# Nanobody design against a Lysobacter HARE-type domain

The target was an HTH HARE-type domain-containing protein from Lysobacter arseniciresistens, possibly just one domain of it. The site lay across two helices and an adjoining loop, and the binder was a 113-residue nanobody.

Target sequence: MGQPPTIQQRVVDIATALVKKRPDGARFIDIELAVLKVMPDINRNTLRGALNRFGNNLPQGIIRPARGLYVTPDAWAKRDKTKPVPWRVDRQREK

Starting binder: DVQLQASGGGSVQAGGSLRLSCVASQNIVEEFFMGWYRQVPGSQRERVALIWAEVTHYAGSVEGRFTISRDNAKNSIYLQMNNLKPEDSAVYYCRADDDYDYWGQGTQVTVSS

This is the structural model for those sequences.
């Protein structure tokens, strides 16, 4: 009958919820941290593998327009194009 | 500046039910990772349930018996506890987590044989 959700399905569900909550999308680290908040006891290698599979097989409704950035297609289309991609801003060091 | 007020604890016989409530002083329950934790004297707090967005997660020991829920209009989360067992006796705490941790005051649940 009903099967328990796999680790992969749980990662997909968490990532989808996070991306939908954020108009600027979610970074890879944000997804990783959200998964750890939901499943703090997850094995680190299992988590890394699930995140890698997520990134290589994005579910319907999530796109990756830049390295480490995940958004909905609608949010990406409606973004403020005058602003830099958020993860690029975070990766620039302050001097 | 976020305050959480937990209530609804009490004494029940094994097999009984209780419903815990946690009210936030600000409109945060929709956005924050909200959870119920419990602590028995001499042990660390353990998480029994979490709700965030459309995701819920339960400790194995309570899955199928406890249900976390959220009412955004009342800035509240709840824990419906059914088929209570003596080992569920503990102080229960609510927690709100985003960039910062906020904890409510505990509410005692005591389950008698």
């Amino acid at each position: 009958m009903g099967q328990p959700p796999t680790i992969q399905q749980r990662v997909v569900d968490i990532a989808t919820a996070l991306v939908k909550k954020r108009p600027d999308g979610a970074r890879f680290i944000d997804i990783e941290l959200a998964v750890l908040k939901v499943m703090p006891d997850i094995n680190r290698n299992t988590l890394r593998g699930a995140l890698n599979r997520f990134g290589n097989n994005l579910p319907q409704g999530i796109i990756r327009p830049a390295r480490g950035l995940y958004v909905t297609p609608d949010a990406w289309a409606k973004r403020d194009k005058t602003k830099p991609v958020p993860w690029r801003v975070d990766r620039q060091r302050e001097k | 500046d976020v305050q959480l007020q937990a209530s609804g604890g009490g004494s029940v016989q094994a097999g009984g039910s209780l419903r815990l409530s946690c009210v936030a002083s600000q409109n945060i329950v929709e956005e924050f990772f909200m959870g119920w934790y419990r602590q028995v004297p001499g042990s660390q707090r353990e998480r029994v349930a979490l709700i965030w967005a459309e995701v819920t997660h339960y400790a194995g020991s309570v899955e199928g018996r406890f249900t976390i829920s959220r009412d955004n209009a009342k800035n509240s989360i709840y824990l419906q506890m059914n088929n209570l067992k003596p080992e569920d006796s503990a102080v229960y705490y609510c927690r709100a987590d985003d960039d910062y941790d906020y904890w409510g005051q505990g509410t005692q649940v005591t389950v008698s044989s």

All structures and outcomes here were predicted by computation, and none was measured. Numbering runs sequentially along each chain, without an antibody scheme. Each mutant was made from, and compared with, the best design so far, called the template.

## CDR1 and CDR2 against the helices

The first mutant carried F33E, replacing a CDR1 ring that lay against target A34, K37 and V38. Its predicted grip on the target loosened sharply, and no reliable pose emerged. Glutamate might seem a partner for K37, but it probably could not replace the ring's nonpolar cover.

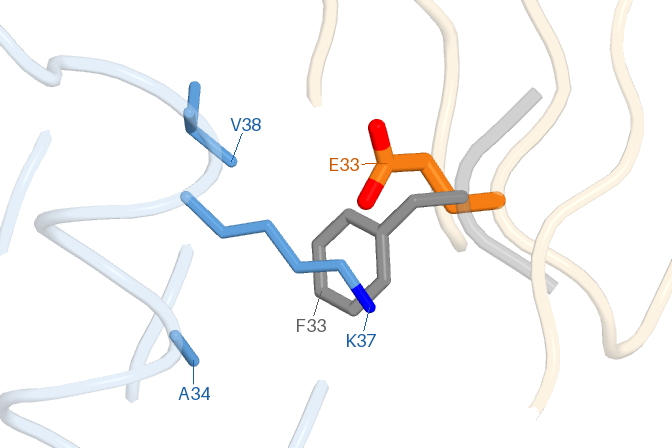
F33E beside target A34, K37 and V38, with the old side chain gray, the new one orange and target residues blue. Dashes in these pictures mark polar contacts in a single prediction; the text follows the consensus of the predictions, so the two can differ.

L50F+W52Y+V55Y changed CDR2, where L50 touched target V38, W52 covered I14, A17, L18 and K21, and V55 met I14. With these edits in place, modelled binding fell. The complex could not be placed with confidence; crowding or poorly accommodated hydroxyls were possible causes.

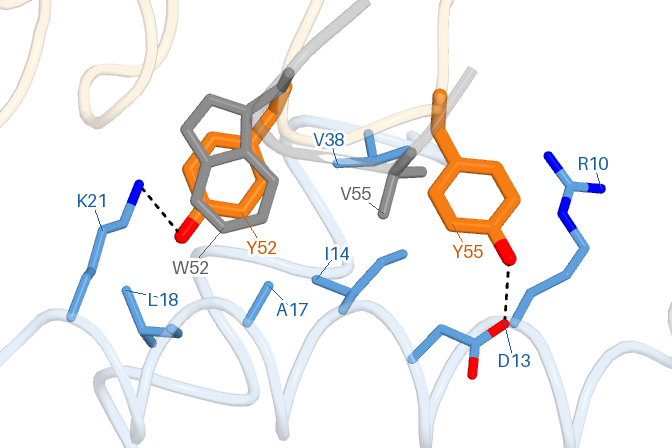
W52Y and V55Y with target R10, I14, A17, L18, K21 and V38.

E31Y replaced a CDR1 glutamate that only grazed target K21. The thing to know about this edit is that it greatly weakened the predicted interaction. The pose became uncertain. So light a contact hardly explained the loss, though attraction between the acid and the lysine may have mattered.

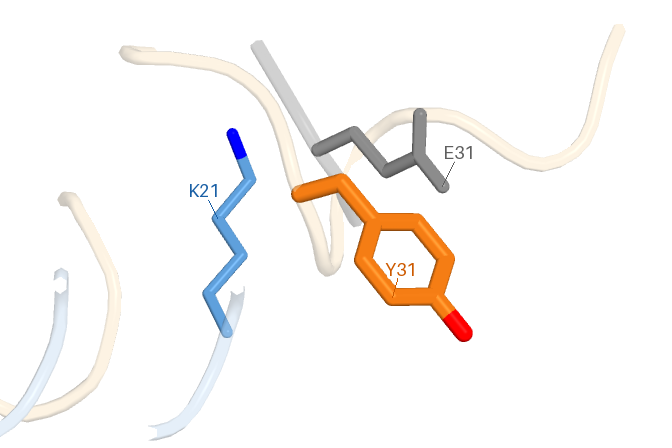
E31Y near target K21.

The binder was next altered by L50A, trimming the leucine that rested on target V38. Its computed grip was thereby tightened, and this mutant became the template. A50 made no lasting contact, but the pose shifted: binder W52 and V55 reached V38, and V55 also met R10. Meanwhile F33 lost target A34, W52 lost K21, and D98 lost its backbone hydrogen bond to K37. The gain probably came from this reseating, with no special virtue in alanine.

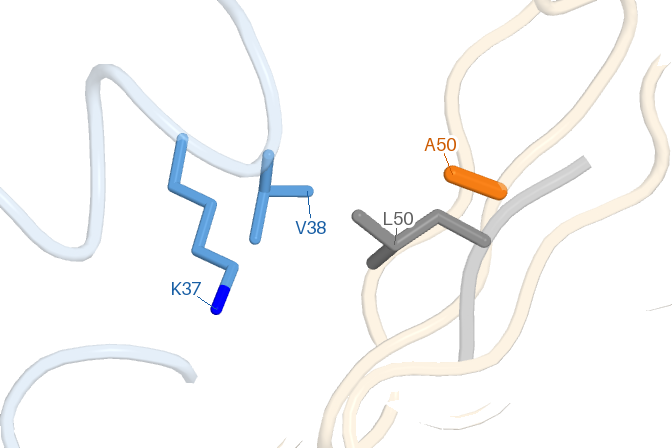
L50A beside target K37 and V38.

## Position 33 and the CDR2 surface

In the template, E31 brushed target K21, F33 lay on K37 and V38, and H57 ran along V38, M39, P40 and D41, hydrogen bonding to the last. The predicted grip of the E31R+F33Q+H57L mutant loosened greatly. It had no dependable pose. Like charge near K21, the lost phenyl ring and the lost hydrogen bond were all plausible causes.

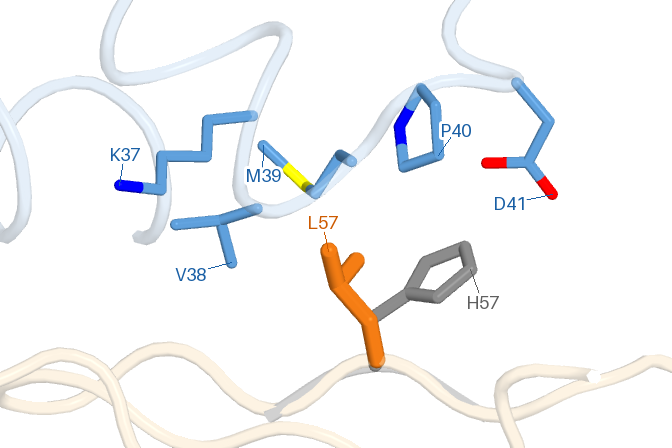
H57L, laid onto the template's pose, with target K37, V38, M39, P40 and D41.

E31D+F33W+W52L shortened the acid near target K21, enlarged the ring on K37 and V38, and replaced the tryptophan covering I14, A17, L18 and V38. With these edits, computed binding dropped steeply, and the binder's placement was unresolved. Each edit kept its broad chemical class, suggesting that shape mattered too.

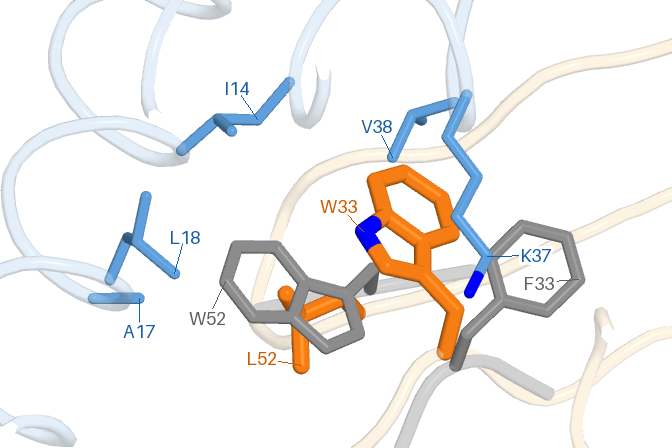
W52L and F33W, overlaid on the template's pose, with target I14, A17, L18, K37 and V38.

F33E+V55K+H57L changed the ring on target K37 and V38, the valine against R10, I14 and V38, and the histidine bonded to D41. This combination severely weakened the modelled interaction, leaving no trustworthy pose. F33E had been damaging alone in the starting design and may have sufficed here, though a lysine near R10 could have added repulsion.

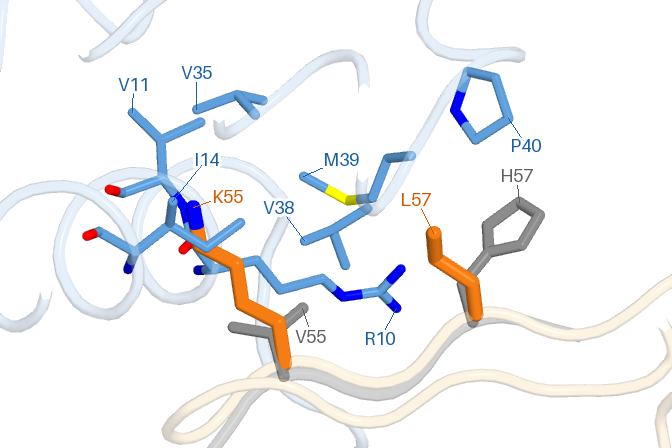
H57L and V55K, laid onto the template's pose, near target R10, I14, V38, M39 and P40.

F33Q+A53R+E54N altered the same ring on target K37 and V38, an alanine skimming D13 and A17, and a glutamate without a regular partner. The predicted grip was much loosened, and no convincing complex formed. Arginine could in principle have paired with D13, but its bulk or the missing ring may have outweighed that.

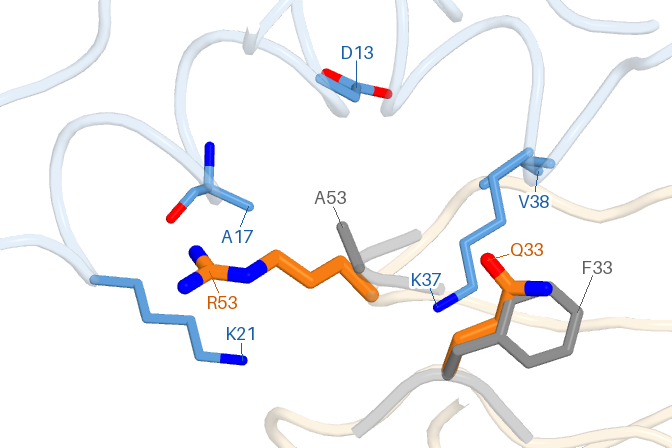
F33Q and A53R, overlaid on the template's pose, with target D13, A17, K21, K37 and V38.

A53G+Y100D removed the methyl group near target D13 and A17 and replaced a CDR3 tyrosine with no consistent target contact. The mutant's computed grip slackened drastically, and its pose was uncertain. The old contacts did not explain this; the edits may have unsettled the binder's own loops.

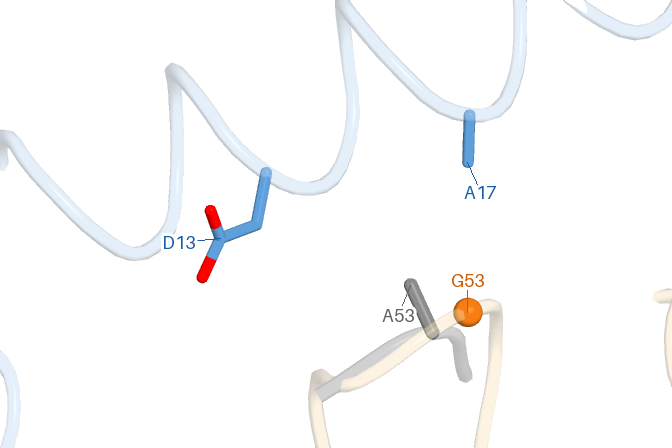
A53G near target D13 and A17.

F33H+E54K put a smaller, polar ring where F33 met target K37 and V38, and reversed the charge of the unengaged E54. With both in place, predicted binding fell a long way. K54 reached target D13, while H33 kept K37 but lost V38. Uncovering that valine probably cost more than the new contact returned, although the edits were not separated.

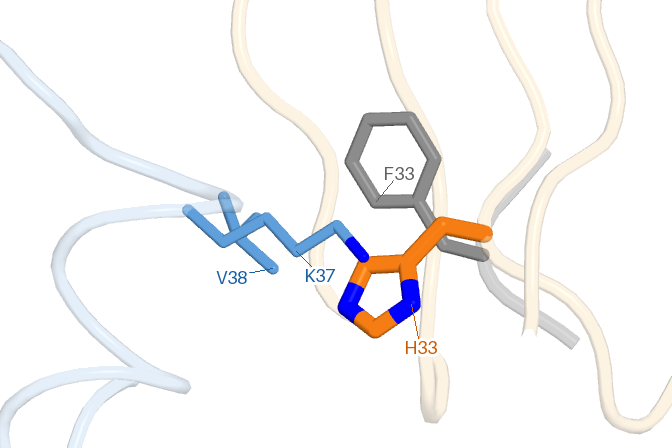
F33H beside target K37 and V38.

## The target's loop and charged rim

V55A+H57Q+D98N changed the valine on target R10, I14 and V38, the histidine along V38 to D41, and a CDR3 aspartate salt-bridged to K21. Together they weakened the modelled interaction considerably, and no pose was dependable. Reduced packing and the neutralized acid could each have contributed.

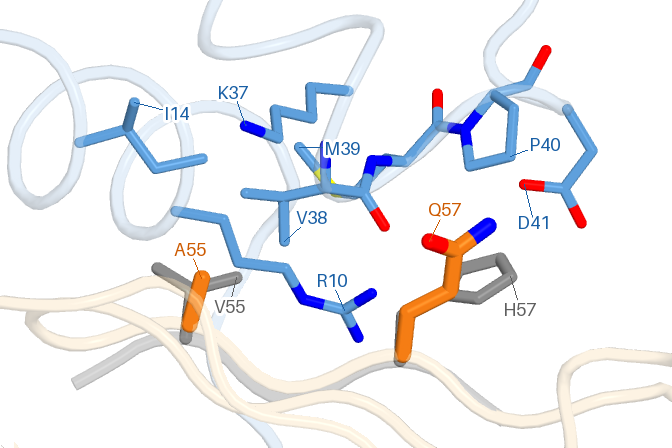
H57Q and V55A, laid onto the template's pose, with target R10, I14, V38, M39, P40 and D41.

The binder was then altered by I28V+H57W. I28 had no regular target contact, while H57 lined V38 to D41 and hydrogen bonded to D41. The predicted grip tightened, and both edits entered the template. V28 stayed out of contact, and W57 kept the histidine's partners and hydrogen bond. A broader ring that retained an NH donor was the likelier source of the gain, though it was not tested alone.

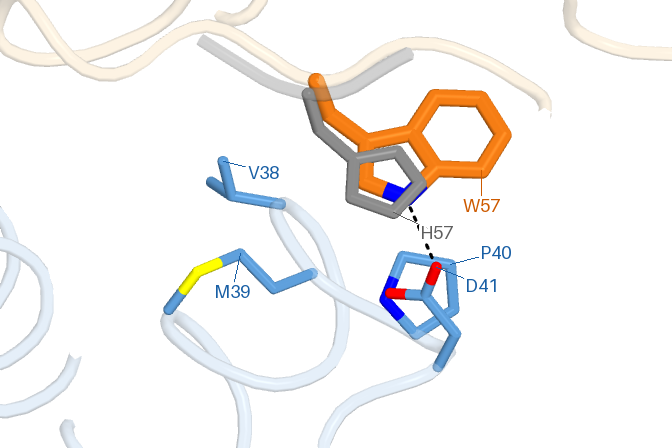
H57W with target V38, M39, P40 and D41.

A50L+W52F+D97E restored leucine at a position then out of contact, shrank the ring on target I14, A17, L18 and V38, and lengthened the acid salt-bridged to K37. This mutant's computed grip tightened, making it the template. L50 lay against K37 and V38, F52 added K21 to the tryptophan's partners, and E97 kept the bridge. Binder E31 settled onto K21 and F33 regained A34, while W57 no longer packed against D41. Since removing leucine had helped earlier, its value seemed to depend on its neighbours, perhaps on room left by the smaller F52.

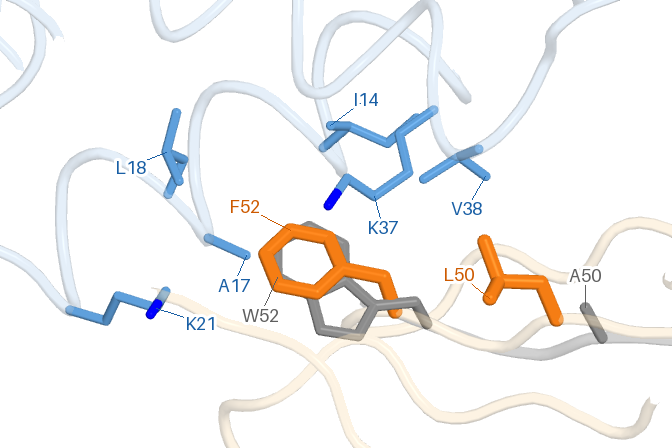
W52F and A50L with target I14, A17, L18, K21, K37 and V38.

E30R+E54S+D101E changed three acidic binder residues, none in sustained contact with the template's target. With these edits, predicted binding rose, and all were carried forward. S54 hydrogen bonded to target D13, while R30 and E101 stayed unengaged. Exchanging a like charge near D13 for a small donor plausibly helped, but the other edits could have shared the credit.

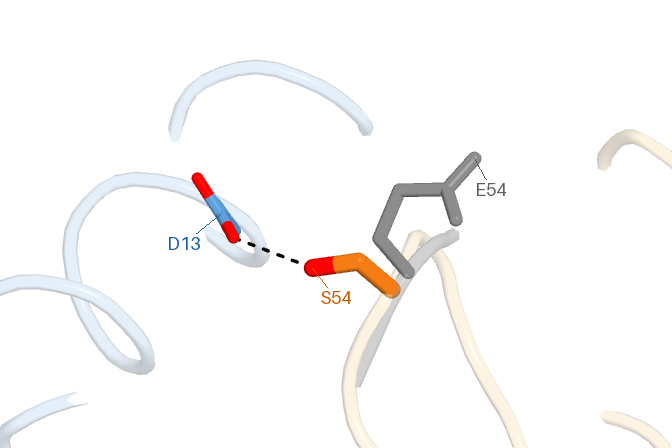
E54S beside target D13.

## The hydrophobic centre and its edges

F52M+A53T replaced the ring now on target I14, A17, K21 and V38, and the alanine grazing D13, I14 and A17. The pair greatly weakened the computed interaction, and the pose became unreliable. Flexible methionine may have filled the patch poorly, or branched threonine may have crowded the helix.

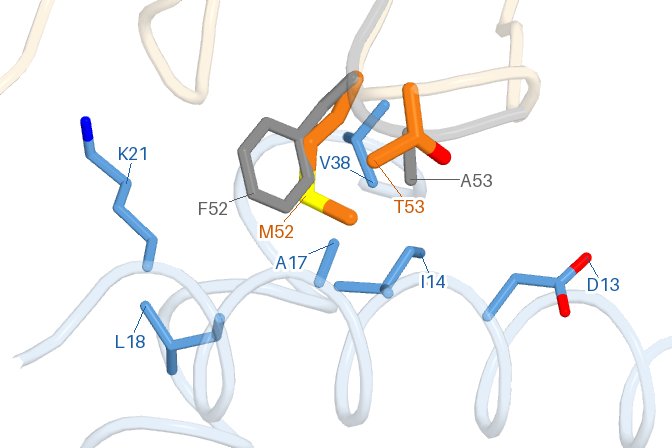
F52M and A53T with target D13, I14, A17, L18, K21 and V38.

W57Y+E97G altered the tryptophan that by now rested on target P40 and bonded to D41, and the glutamate paired with K37. The predicted grip was thereby loosened. Y57 touched P40 and D41 and kept the hydrogen bond, but G97 had no partner. Binder R47 and L50 lost K37 and met P40, F33 lost V38, and E31 gained a backbone hydrogen bond to K21. Losing the anchor on K37 seemed the likelier cause.

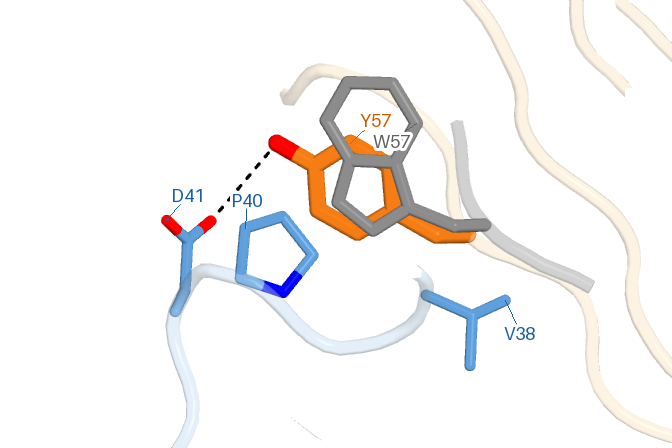
W57Y with target V38, P40 and D41.

F33L+F52V+D98L replaced the ring on target A34, K37 and V38, the ring on I14, A17, K21 and V38, and the acid bridged to K21. The mutant's modelled grip loosened markedly. L33 kept only K37, V52 kept I14 and V38, and L98 merely brushed L18, K21 and R22. Binder E31 and L50 also lost their contacts. New ones, from F32 to A17 and L18 and a backbone hydrogen bond from R30 to K21, apparently could not offset thinner packing and the missing salt bridge.

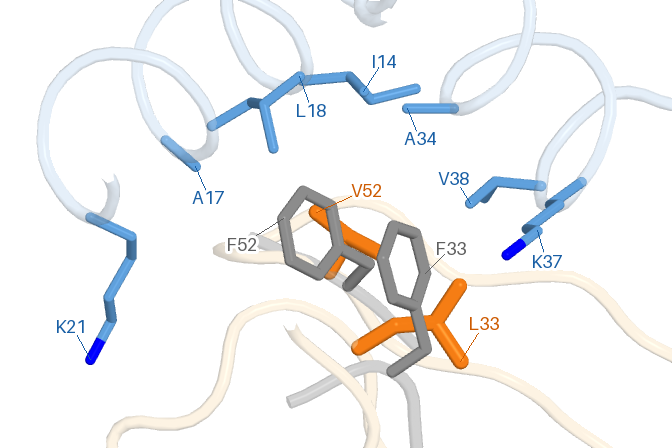
F52V and F33L with target I14, A17, L18, K21, A34, K37 and V38.

L50F+S54N+E97D changed the leucine on target K37 and V38, the serine bonded to D13, and the glutamate bridged to K37. With these edits, predicted binding stayed about level, and the template was retained. F50 kept the leucine's partners, N54 lost D13, and D97 kept the bridge without the packing. Binder R47 gained P40 and a hydrogen bond to the V38 backbone. Either each change was minor or gains and losses cancelled.

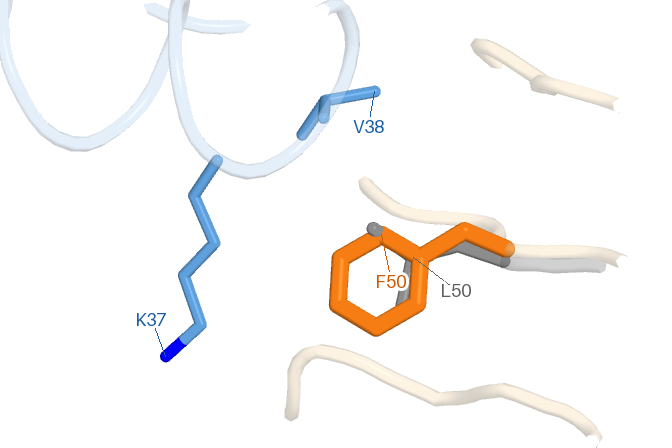
L50F beside target K37 and V38.

## What the site asks of a binder

The best design carried I28V+E30R+W52F+E54S+H57W+D97E+D101E, with L50 restored. It was predicted to bind far better than the start, with a confidently modelled interface.

Final binder: DVQLQASGGGSVQAGGSLRLSCVASQNVVREFFMGWYRQVPGSQRERVALIFASVTWYAGSVEGRFTISRDNAKNSIYLQMNNLKPEDSAVYYCRAEDDYEYWGQGTQVTVSS

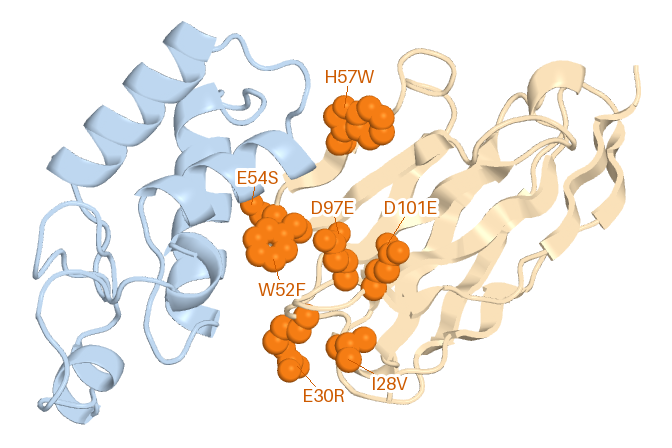
The final complex, target pale blue and binder pale orange, with side chains that differ from the start as orange spheres.

The predictions favored aromatic cover of the target's nonpolar centre: binder F33 on A34, K37 and V38, and F52 on I14, A17, K21 and V38, flanked by V55. Position 50 was more forgiving, taking alanine, leucine or phenylalanine in suitable company. At 57 they favored a ring able to donate a hydrogen bond to target D41, with tryptophan in the best design.

Around the rim, they favored binder acids at 97 for target K37 and at 31 and 98 for K21, while framework R47 bonded to the K37 backbone. Serine at 54 suited target D13, although that hydrogen bond appeared dispensable.

The clearest edits to avoid were F33E and E31Y, each very costly alone. Every mutant that replaced F33 or A53, put a nonaromatic residue at 52 or 57, or removed the acid at 97 or 98 was also predicted to bind worse, though most of that evidence came from combined edits.